# Substitutions in a minibinder against an Alkalinema ferredoxin

The target was a ferredoxin from an unclassified Alkalinema.

Target sequence: MATNYRVEILHQGQTHVIEVPDDRTILEVANEMGLDLPVSCTAGVCTTCAAKVMEGKVNQADNLGISAELQAEGYALLCVSYPCSNLKIETEKEETVYHLQFGQYQK

Starting binder sequence: SRERYRYYIRLANNVMIEYGIEDKEEIYRRVLERLGGEEDRELVYEAVEYLWREQRRYIERRRR

Computed backbone of the complex, before any changes:
Amino acid sequence: MATNYRVEILHQGQTHVIEVPDDRTILEVANEMGLDLPVSCTAGVCTTCAAKVMEGKVNQADNLGISAELQAEGYALLCVSYPCSNLKIETEKEETVYHLQFGQYQK
Amino acid sequence: SRERYRYYIRLANNVMIEYGIEDKEEIYRRVLERLGGEEDRELVYEAVEYLWREQRRYIERRRR
């Protein structure tokens, strides 16, 4: 039986609370509930669904697009993230992740 | 295999972080250097191409 976790999502200035079982991705459940979170590849390669986990822990073994260092700081790809605890998440971190990973090569 | 493909993608991302995302051919060369010569080069090229295209999608949207 899957364990459900309470996931608090800050998206575009609004806080949403959803229940996410530990065998479904956060993005999948959030978008079924109508939050319309950013998505593109769904394969863990692009950063369109990037977010930051402010509290709690996720399993994102298929996250190929965010460095291990940034994942340790809380950055996640929601399309390949399964909750391991109750969570607080801030969405729309694509720009932040891009700058943290590649910003030294701009300009 | 699928596990090797995903490993190549992760390795390519590390190279892109270390050397930048400007030059796909340099990324490919650097990935090959890390693999030591016994890899499936066609699969490495596919992994580098896919990741490079997807990671550049953000900057391409904002360049105009």

All structures and outcomes described here are computed predictions, and none was tested experimentally.

## 1. I21P

Engineered into the starting design, I21P was predicted to preserve binding. In the loop after the binder's first helix, I21 had rested against the target's Y98 and F102. Proline kept F102 and exchanged Y98 for Y105, apparently an even trade between aromatic partners, while binder N13 gained a hydrogen bond to the backbone of target L64. The starting sequence remained the working design.

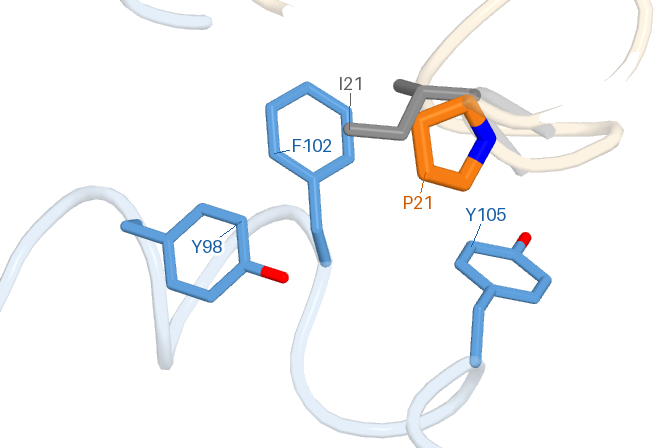
I21P is shown near target Y98, F102 and Y105, with the old side chain in gray, the new one in orange and target residues in blue. Each close-up shows one of several predicted models, with close polar atoms joined by dashes; some don't hold up in repeat predictions, and the text doesn't count them.

## 2. I59F

With I59F, the binder was expected to bind less tightly. I59, in its third helix, had leaned on the target's Y98. The variant could not be placed reliably, so it is only an inference that a rigid phenyl ring was awkward to fit beside that tyrosine. Isoleucine stayed.

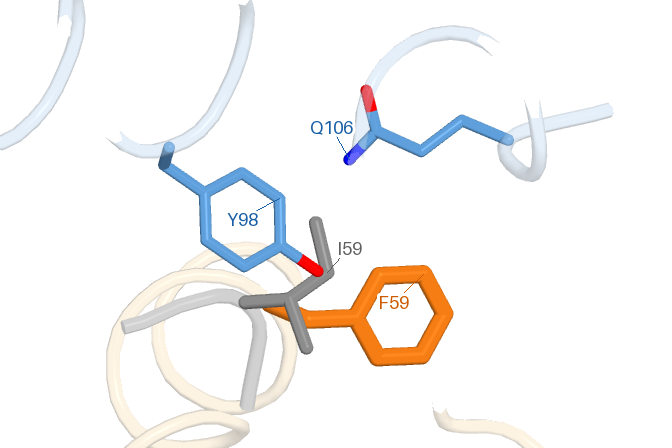
I59F is shown with target Y98 and Q106.

## 3. R10Q and R57P

The R10Q and R57P variant was greatly impaired in predicted binding. Binder R10 had lain against target L64 and hydrogen-bonded to the backbone of N63, whereas binder R57 only grazed target S40. No dependable complex emerged. Glutamine shortens the reach of position 10, and proline could disrupt the third helix, but their effects could not be separated. Both were dropped.

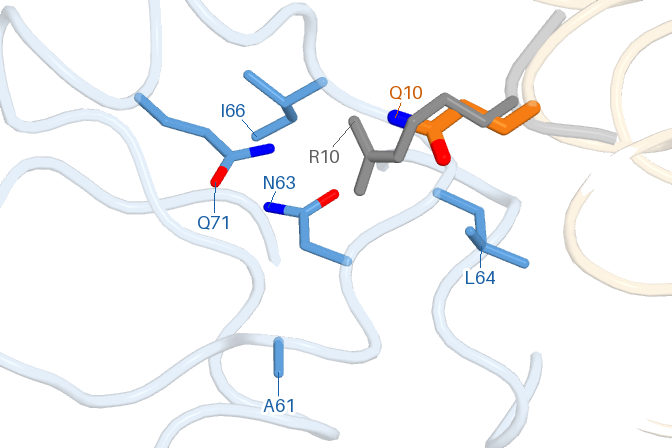
R10Q is shown with target A61, N63, L64, I66 and Q71.

## 4. E18Q and I21K

As a result of E18Q and I21K, predicted affinity decreased. Binder E18 had hydrogen-bonded to target Y105 through its own backbone, which glutamine could in principle also do. Lysine at binder position 21 put a charge where isoleucine had met the target's Y98 and F102. That made it a plausible cause, though the pose was uncertain and neither substitution was tried alone. Neither was kept.

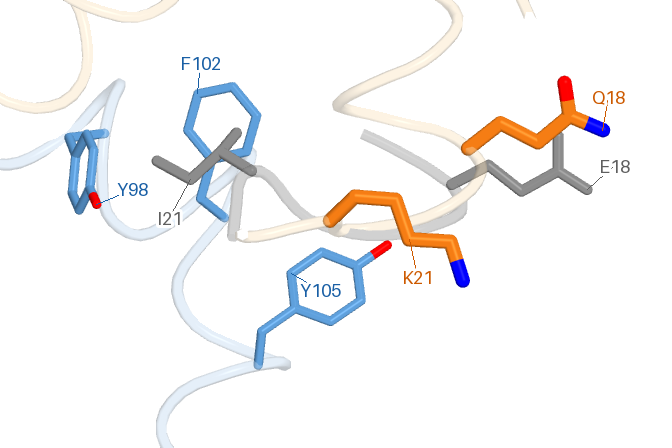
I21K and E18Q are shown with target Y98, F102 and Y105.

## 5. R10A and Q55A

The pairing of R10A and Q55A tended to worsen modelled binding. Alanine removed the binder's R10 side chain, which had engaged target N63 and L64, and its Q55 amide, which had hydrogen-bonded to the backbone of target G65 beside a contact with F102. Either loss could have mattered, and there was no trustworthy structure to distinguish them. The working design was unchanged.

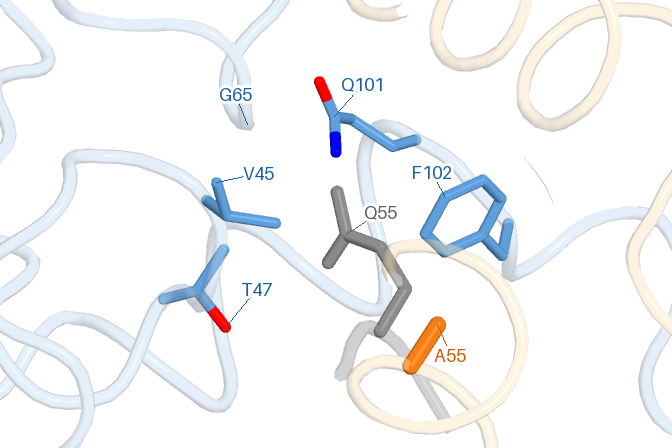
Q55A is shown with target V45, T47, G65, Q101 and F102, with the variant laid onto the earlier design's pose.

## 6. R57Y

R57Y, applied alone, yielded a much looser predicted binder, with no well-defined placement on the target. Binder R57 had only brushed target S40, so its contacts did not explain a loss this large. Arginine may have contributed through helix stability or its charge near this acidic protein. It was retained.

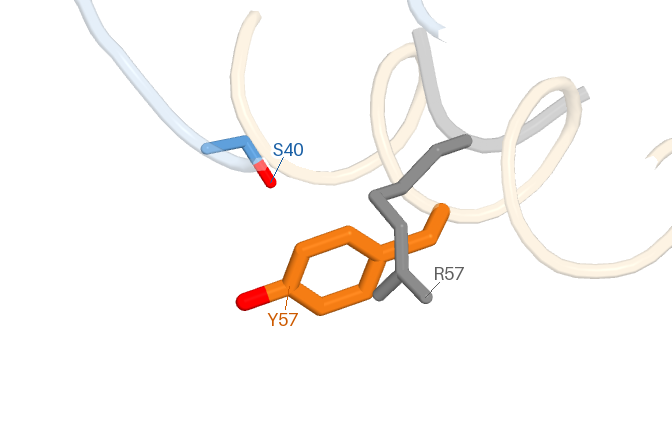
R57Y is shown with target S40.

## 7. R6K, I17L and I21P

Engineered together into the working design, R6K, I17L and I21P were predicted to tighten binding. In the binder's first helix, K6 preserved arginine's salt bridge to target D62 and its contact with L64. Binder L17, like isoleucine, sat against target S67, Q101 and F102, with a backbone hydrogen bond to Y105. Binder P21 again exchanged target Y98 for Y105.

Elsewhere, binder Q55 gained a hydrogen bond to the backbone of target V45 but left F102, and binder N13 lost its bond to target G65. Since I21P alone had been neutral, the gain probably needed at least one of the other substitutions, but the contacts did not reveal which. All three entered the working design.

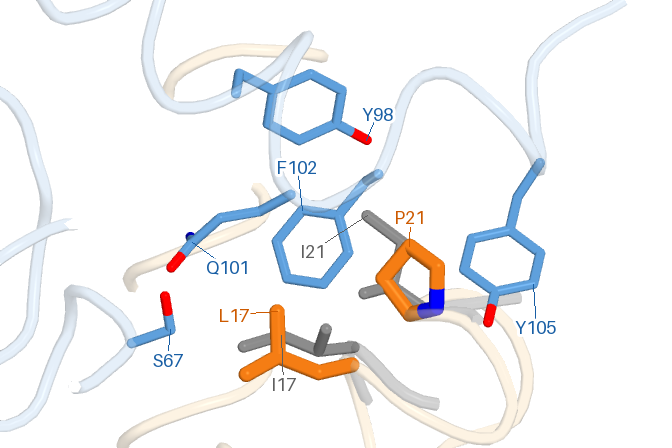
I17L and I21P are shown with target S67, Y98, Q101, F102 and Y105.

## 8. Q55H

With Q55H, the binder was expected to bind about as tightly. Its Q55 had hydrogen-bonded to the backbone at target V45 and G65. Histidine gave up those bonds and set its ring against the target's Y98 and F102, while binder Y58 lost contact with target E95. Aromatic packing seemed to compensate for the losses and no more, so glutamine stayed.

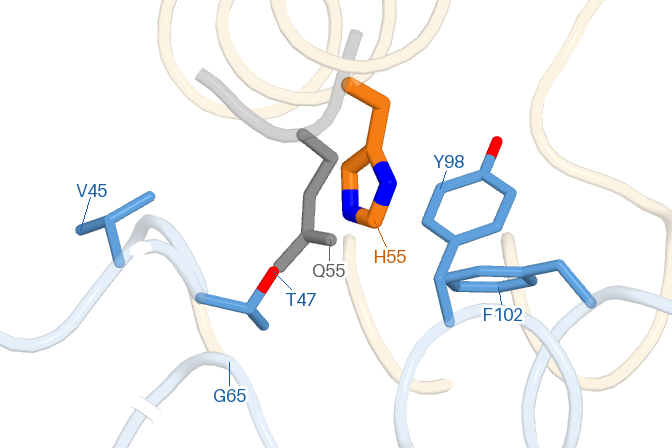
Q55H is shown with target V45, T47, G65, Y98 and F102.

## 9. I9L, R10S and E54Y

The variant carrying I9L, R10S and E54Y was severely impaired in modelled binding. Binder I9 had touched target V45 and L64, binder R10 had covered L64, and binder E54 had lain against target V45 and C46. Serine could have left L64 exposed, or tyrosine could have crowded the cysteine-bearing loop, and even leucine altered the shape of a contact. Without a reliable pose, no single cause could be assigned. All three were discarded.

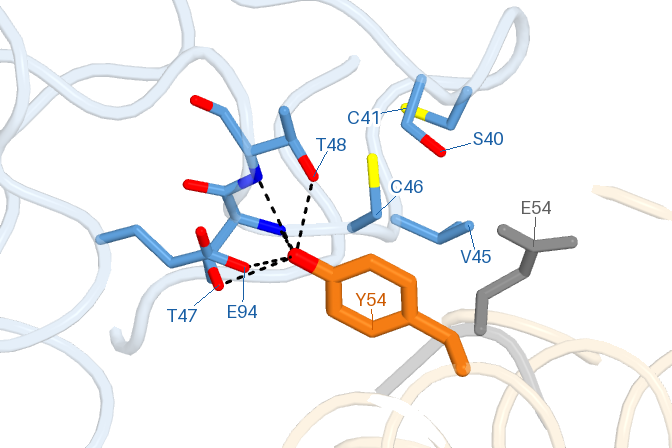
E54Y is shown with target S40, C41, V45, C46, T47, T48 and E94.

## 10. E18A and R57G

As a result of E18A and R57G, computed affinity fell. Binder A18 kept the backbone hydrogen bond to target Y105, showing that this bond did not require glutamate. Binder G57 no longer reached target S40, and binder Q55 lost its bond to the backbone of target G65. Glycine may have loosened the third helix, though an effect of E18A could not be excluded. The pair was set aside.

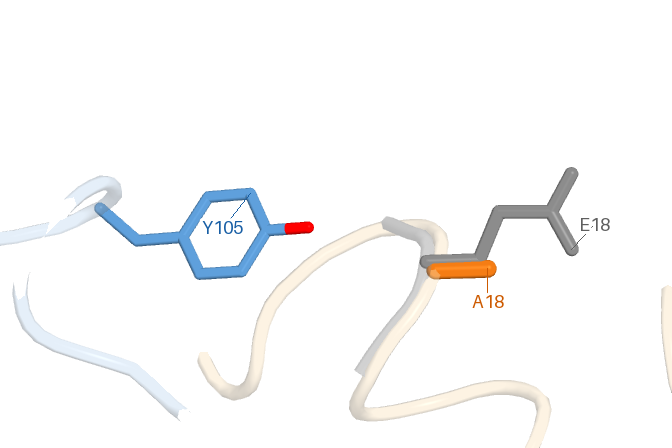
E18A is shown with target Y105.

## 11. N13L

The single substitution N13L greatly improved predicted binding. N13, in the binder's first helix, had only skimmed a pocket lined by target L64, G65, I66, S67, Q101 and F102. Leucine settled against G65 and I66. The likely benefit was that a polar amide, costly to bury without steady hydrogen bonds, gave way to a nonpolar side chain that fitted the surface. N13L joined the working design.

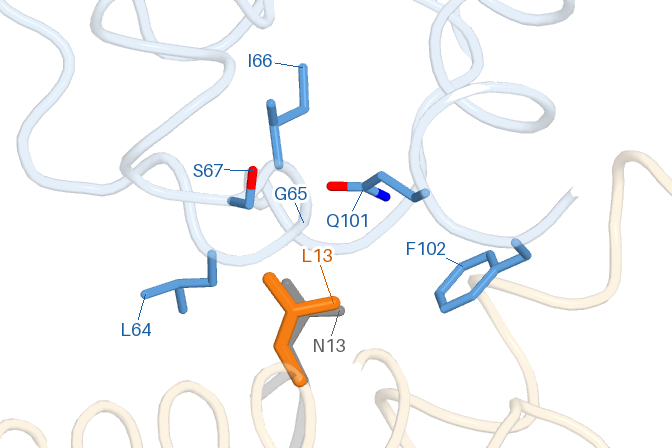
N13L is shown with target L64, G65, I66, S67, Q101 and F102.

## 12. Y58I

Y58I yielded a binder predicted to be about equivalent to the working design. Tyrosine, in the binder's third helix, had lain along target E94, E95 and Y98, and isoleucine reached the same residues. This suggested that nonpolar bulk mattered here more than a ring or a hydroxyl. Tyrosine was kept.

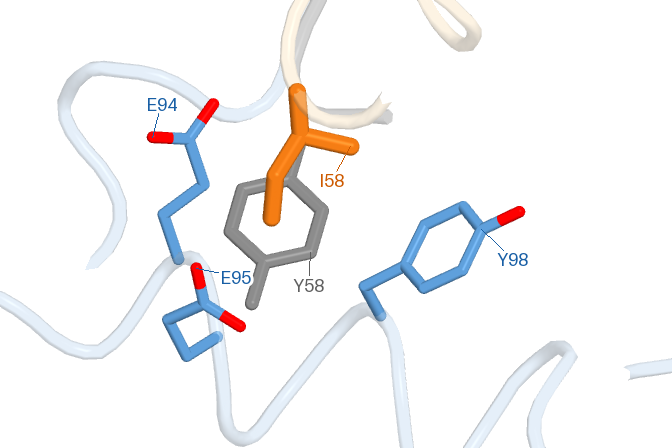
Y58I is shown with target E94, E95 and Y98.

## 13. L51P and Q55H

Introduced together, L51P and Q55H tightened modelled binding. Binder P51 touched target V45, as leucine had. Binder H55 traded glutamine's hydrogen bonds to target V45 and G65 for packing against Y98. Binder E54 also lost contact with target V45, and binder Y58 with target E95.

These contacts offered no clear reason for the gain. Proline may have adjusted the third helix to suit histidine, but L51P was never tried alone, and the neutral result for Q55H had come before N13L was added. Both substitutions were carried forward.

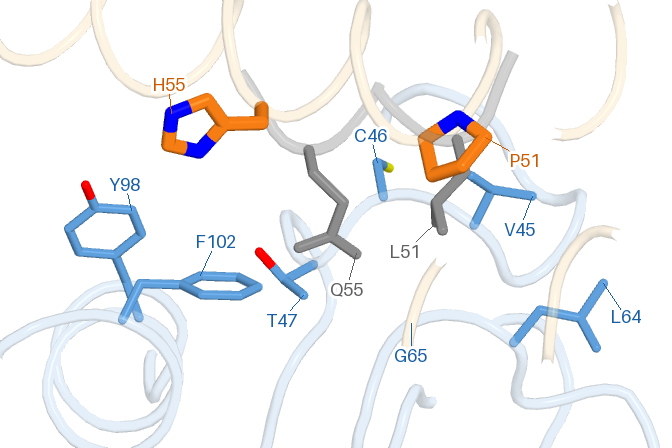
Q55H and L51P are shown with target V45, C46, T47, L64, G65, Y98 and F102.

## 14. Y58S

With Y58S, the binder was expected to bind less tightly. Its tyrosine had covered target E94 and Y98, whereas serine made only a glancing contact with E94. Binder R62 came to rest on target E95 and Y98, apparently without making up the difference. Together with the tolerance of isoleucine, this pointed to a need for bulk at position 58. Tyrosine stayed.

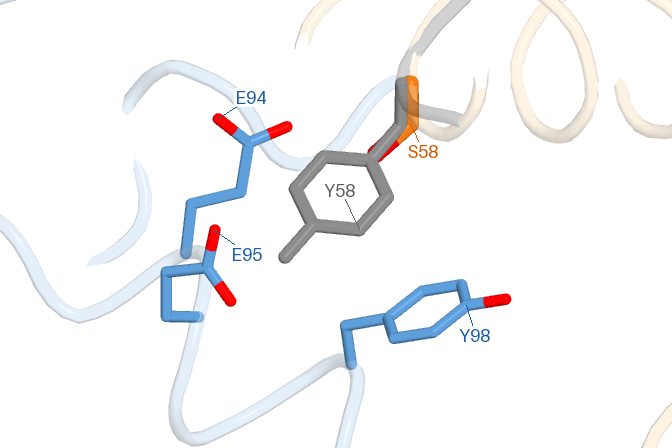
Y58S is shown with target E94, E95 and Y98.

## 15. L17P and E54D

Predicted binding of the L17P and E54D variant was heavily impaired, and its position on the target was unresolved. Binder L17 had nestled against target S67, Q101 and F102 and made a backbone hydrogen bond to Y105. Proline could have spoiled that packing and distorted the first helix. Aspartate also shortened binder E54, which had reached target C46, so either substitution could have contributed. Neither was adopted.

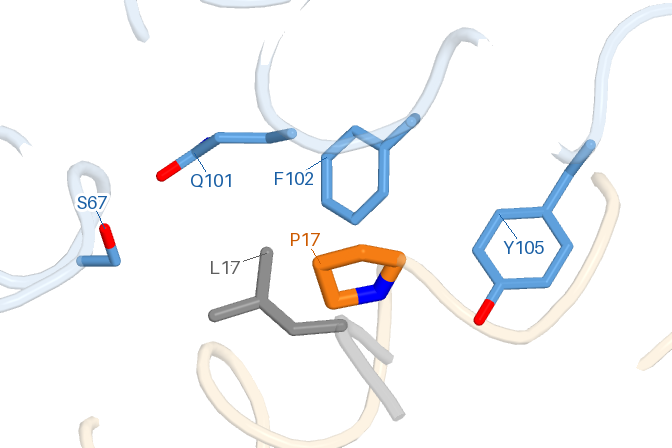
L17P is shown with target S67, Q101, F102 and Y105, with the variant laid onto the earlier design's pose.

## 16. L13Q

As a result of L13Q, predicted affinity declined. Binder Q13 touched target L64 and hydrogen-bonded to its backbone, but abandoned leucine's packing against G65 and I66. Both amides, asparagine and glutamine, had now fared worse than leucine, suggesting that this pocket rewarded nonpolar fit more than a hydrogen bond. Leucine remained.

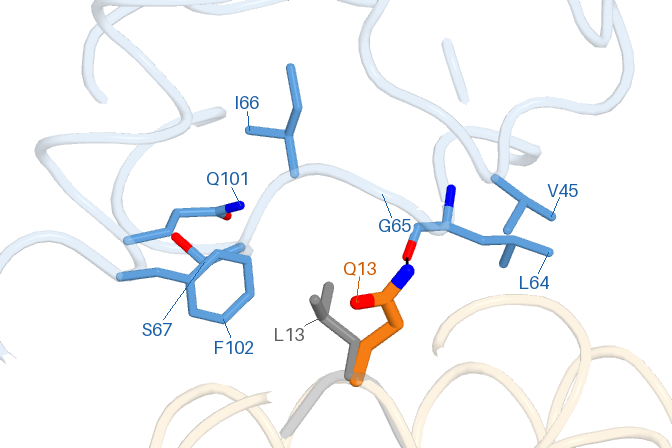
L13Q is shown with target V45, L64, G65, I66, S67, Q101 and F102.

## 17. Y58F

Y58F left modelled binding essentially alone. Binder F58 kept tyrosine's contacts with target E94 and Y98 and added E95. The hydroxyl therefore seemed dispensable, in agreement with the isoleucine variant. The working design kept tyrosine.

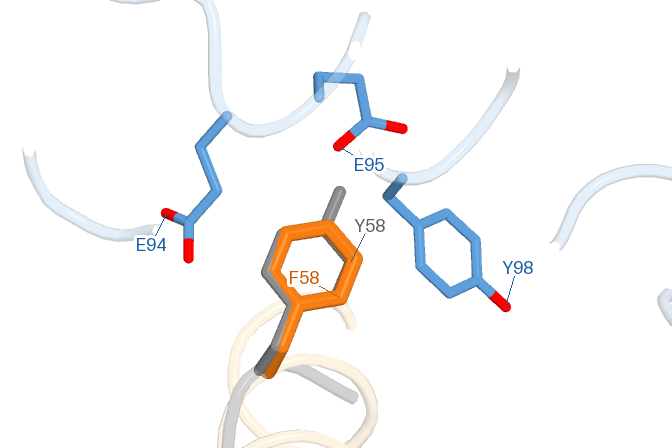
Y58F is shown with target E94, E95 and Y98.

## 18. I59K

I59K yielded a binder of about the same predicted affinity. Binder I59 had rested on target Y98, which lysine only grazed, so that contact seemed to contribute little. The earlier loss with phenylalanine thus more likely reflected an awkward ring than the removal of isoleucine. The substitution was not adopted.

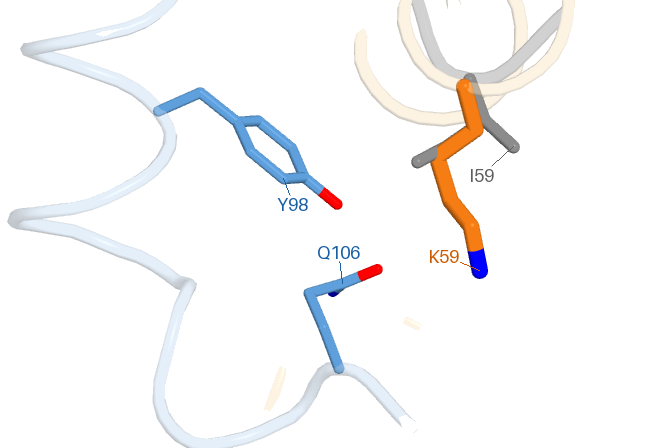
I59K is shown with target Y98 and Q106.

## The final design and what the target wants

The best design was the working design from variant 13, carrying R6K, N13L, I17L, I21P, L51P and Q55H. It was predicted to bind far better than the starting sequence, and its interface was modelled with confidence.

Final binder sequence: SRERYKYYIRLALNVMLEYGPEDKEEIYRRVLERLGGEEDRELVYEAVEYPWREHRRYIERRRR

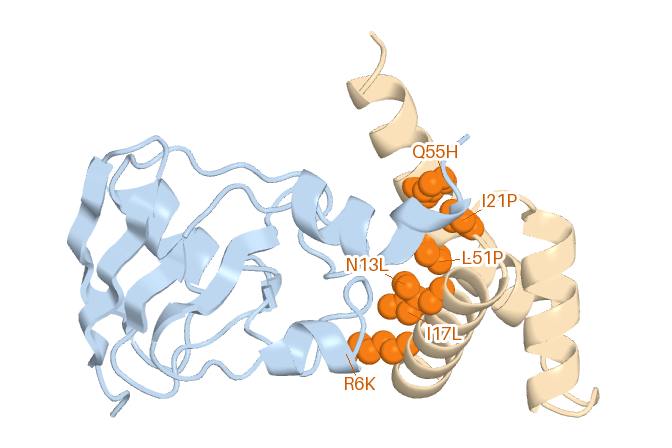
The final complex is shown with the target in pale blue, the binder in pale orange and the side chains that differ from the start as orange spheres.

Along the binder's first helix, the predictions favored nonpolar packing against the target's L64–S67 loop and F102. The clearest preference was for leucine at binder position 13, against target G65 and I66. Binder I9 and R10 covered target L64, and a positive side chain at position 6 paired with target D62. Binder M16, L17 and P21 gathered around target F102, while the binder's backbone at 17, 18 and 20 hydrogen-bonded to target Y105.

Along the third helix, they favored a bulky, largely nonpolar residue at binder position 58, against target E94 and Y98, where tyrosine, phenylalanine and isoleucine served about equally. P51 and H55, touching target V45 and Y98 respectively, were favored as a pair. Binder Y50 and E54 met target V45 and C46, and binder R61 formed a salt bridge with target E94, though none of these was varied alone. Position 59 accepted isoleucine or lysine.

On the binder, the predictions argued against amides at 13, serine at 58, phenylalanine at 59 and tyrosine at 57. They also favored keeping R10, E18, E54 and R57 and avoiding proline at 17 and lysine at 21, although that evidence came mostly from combined substitutions.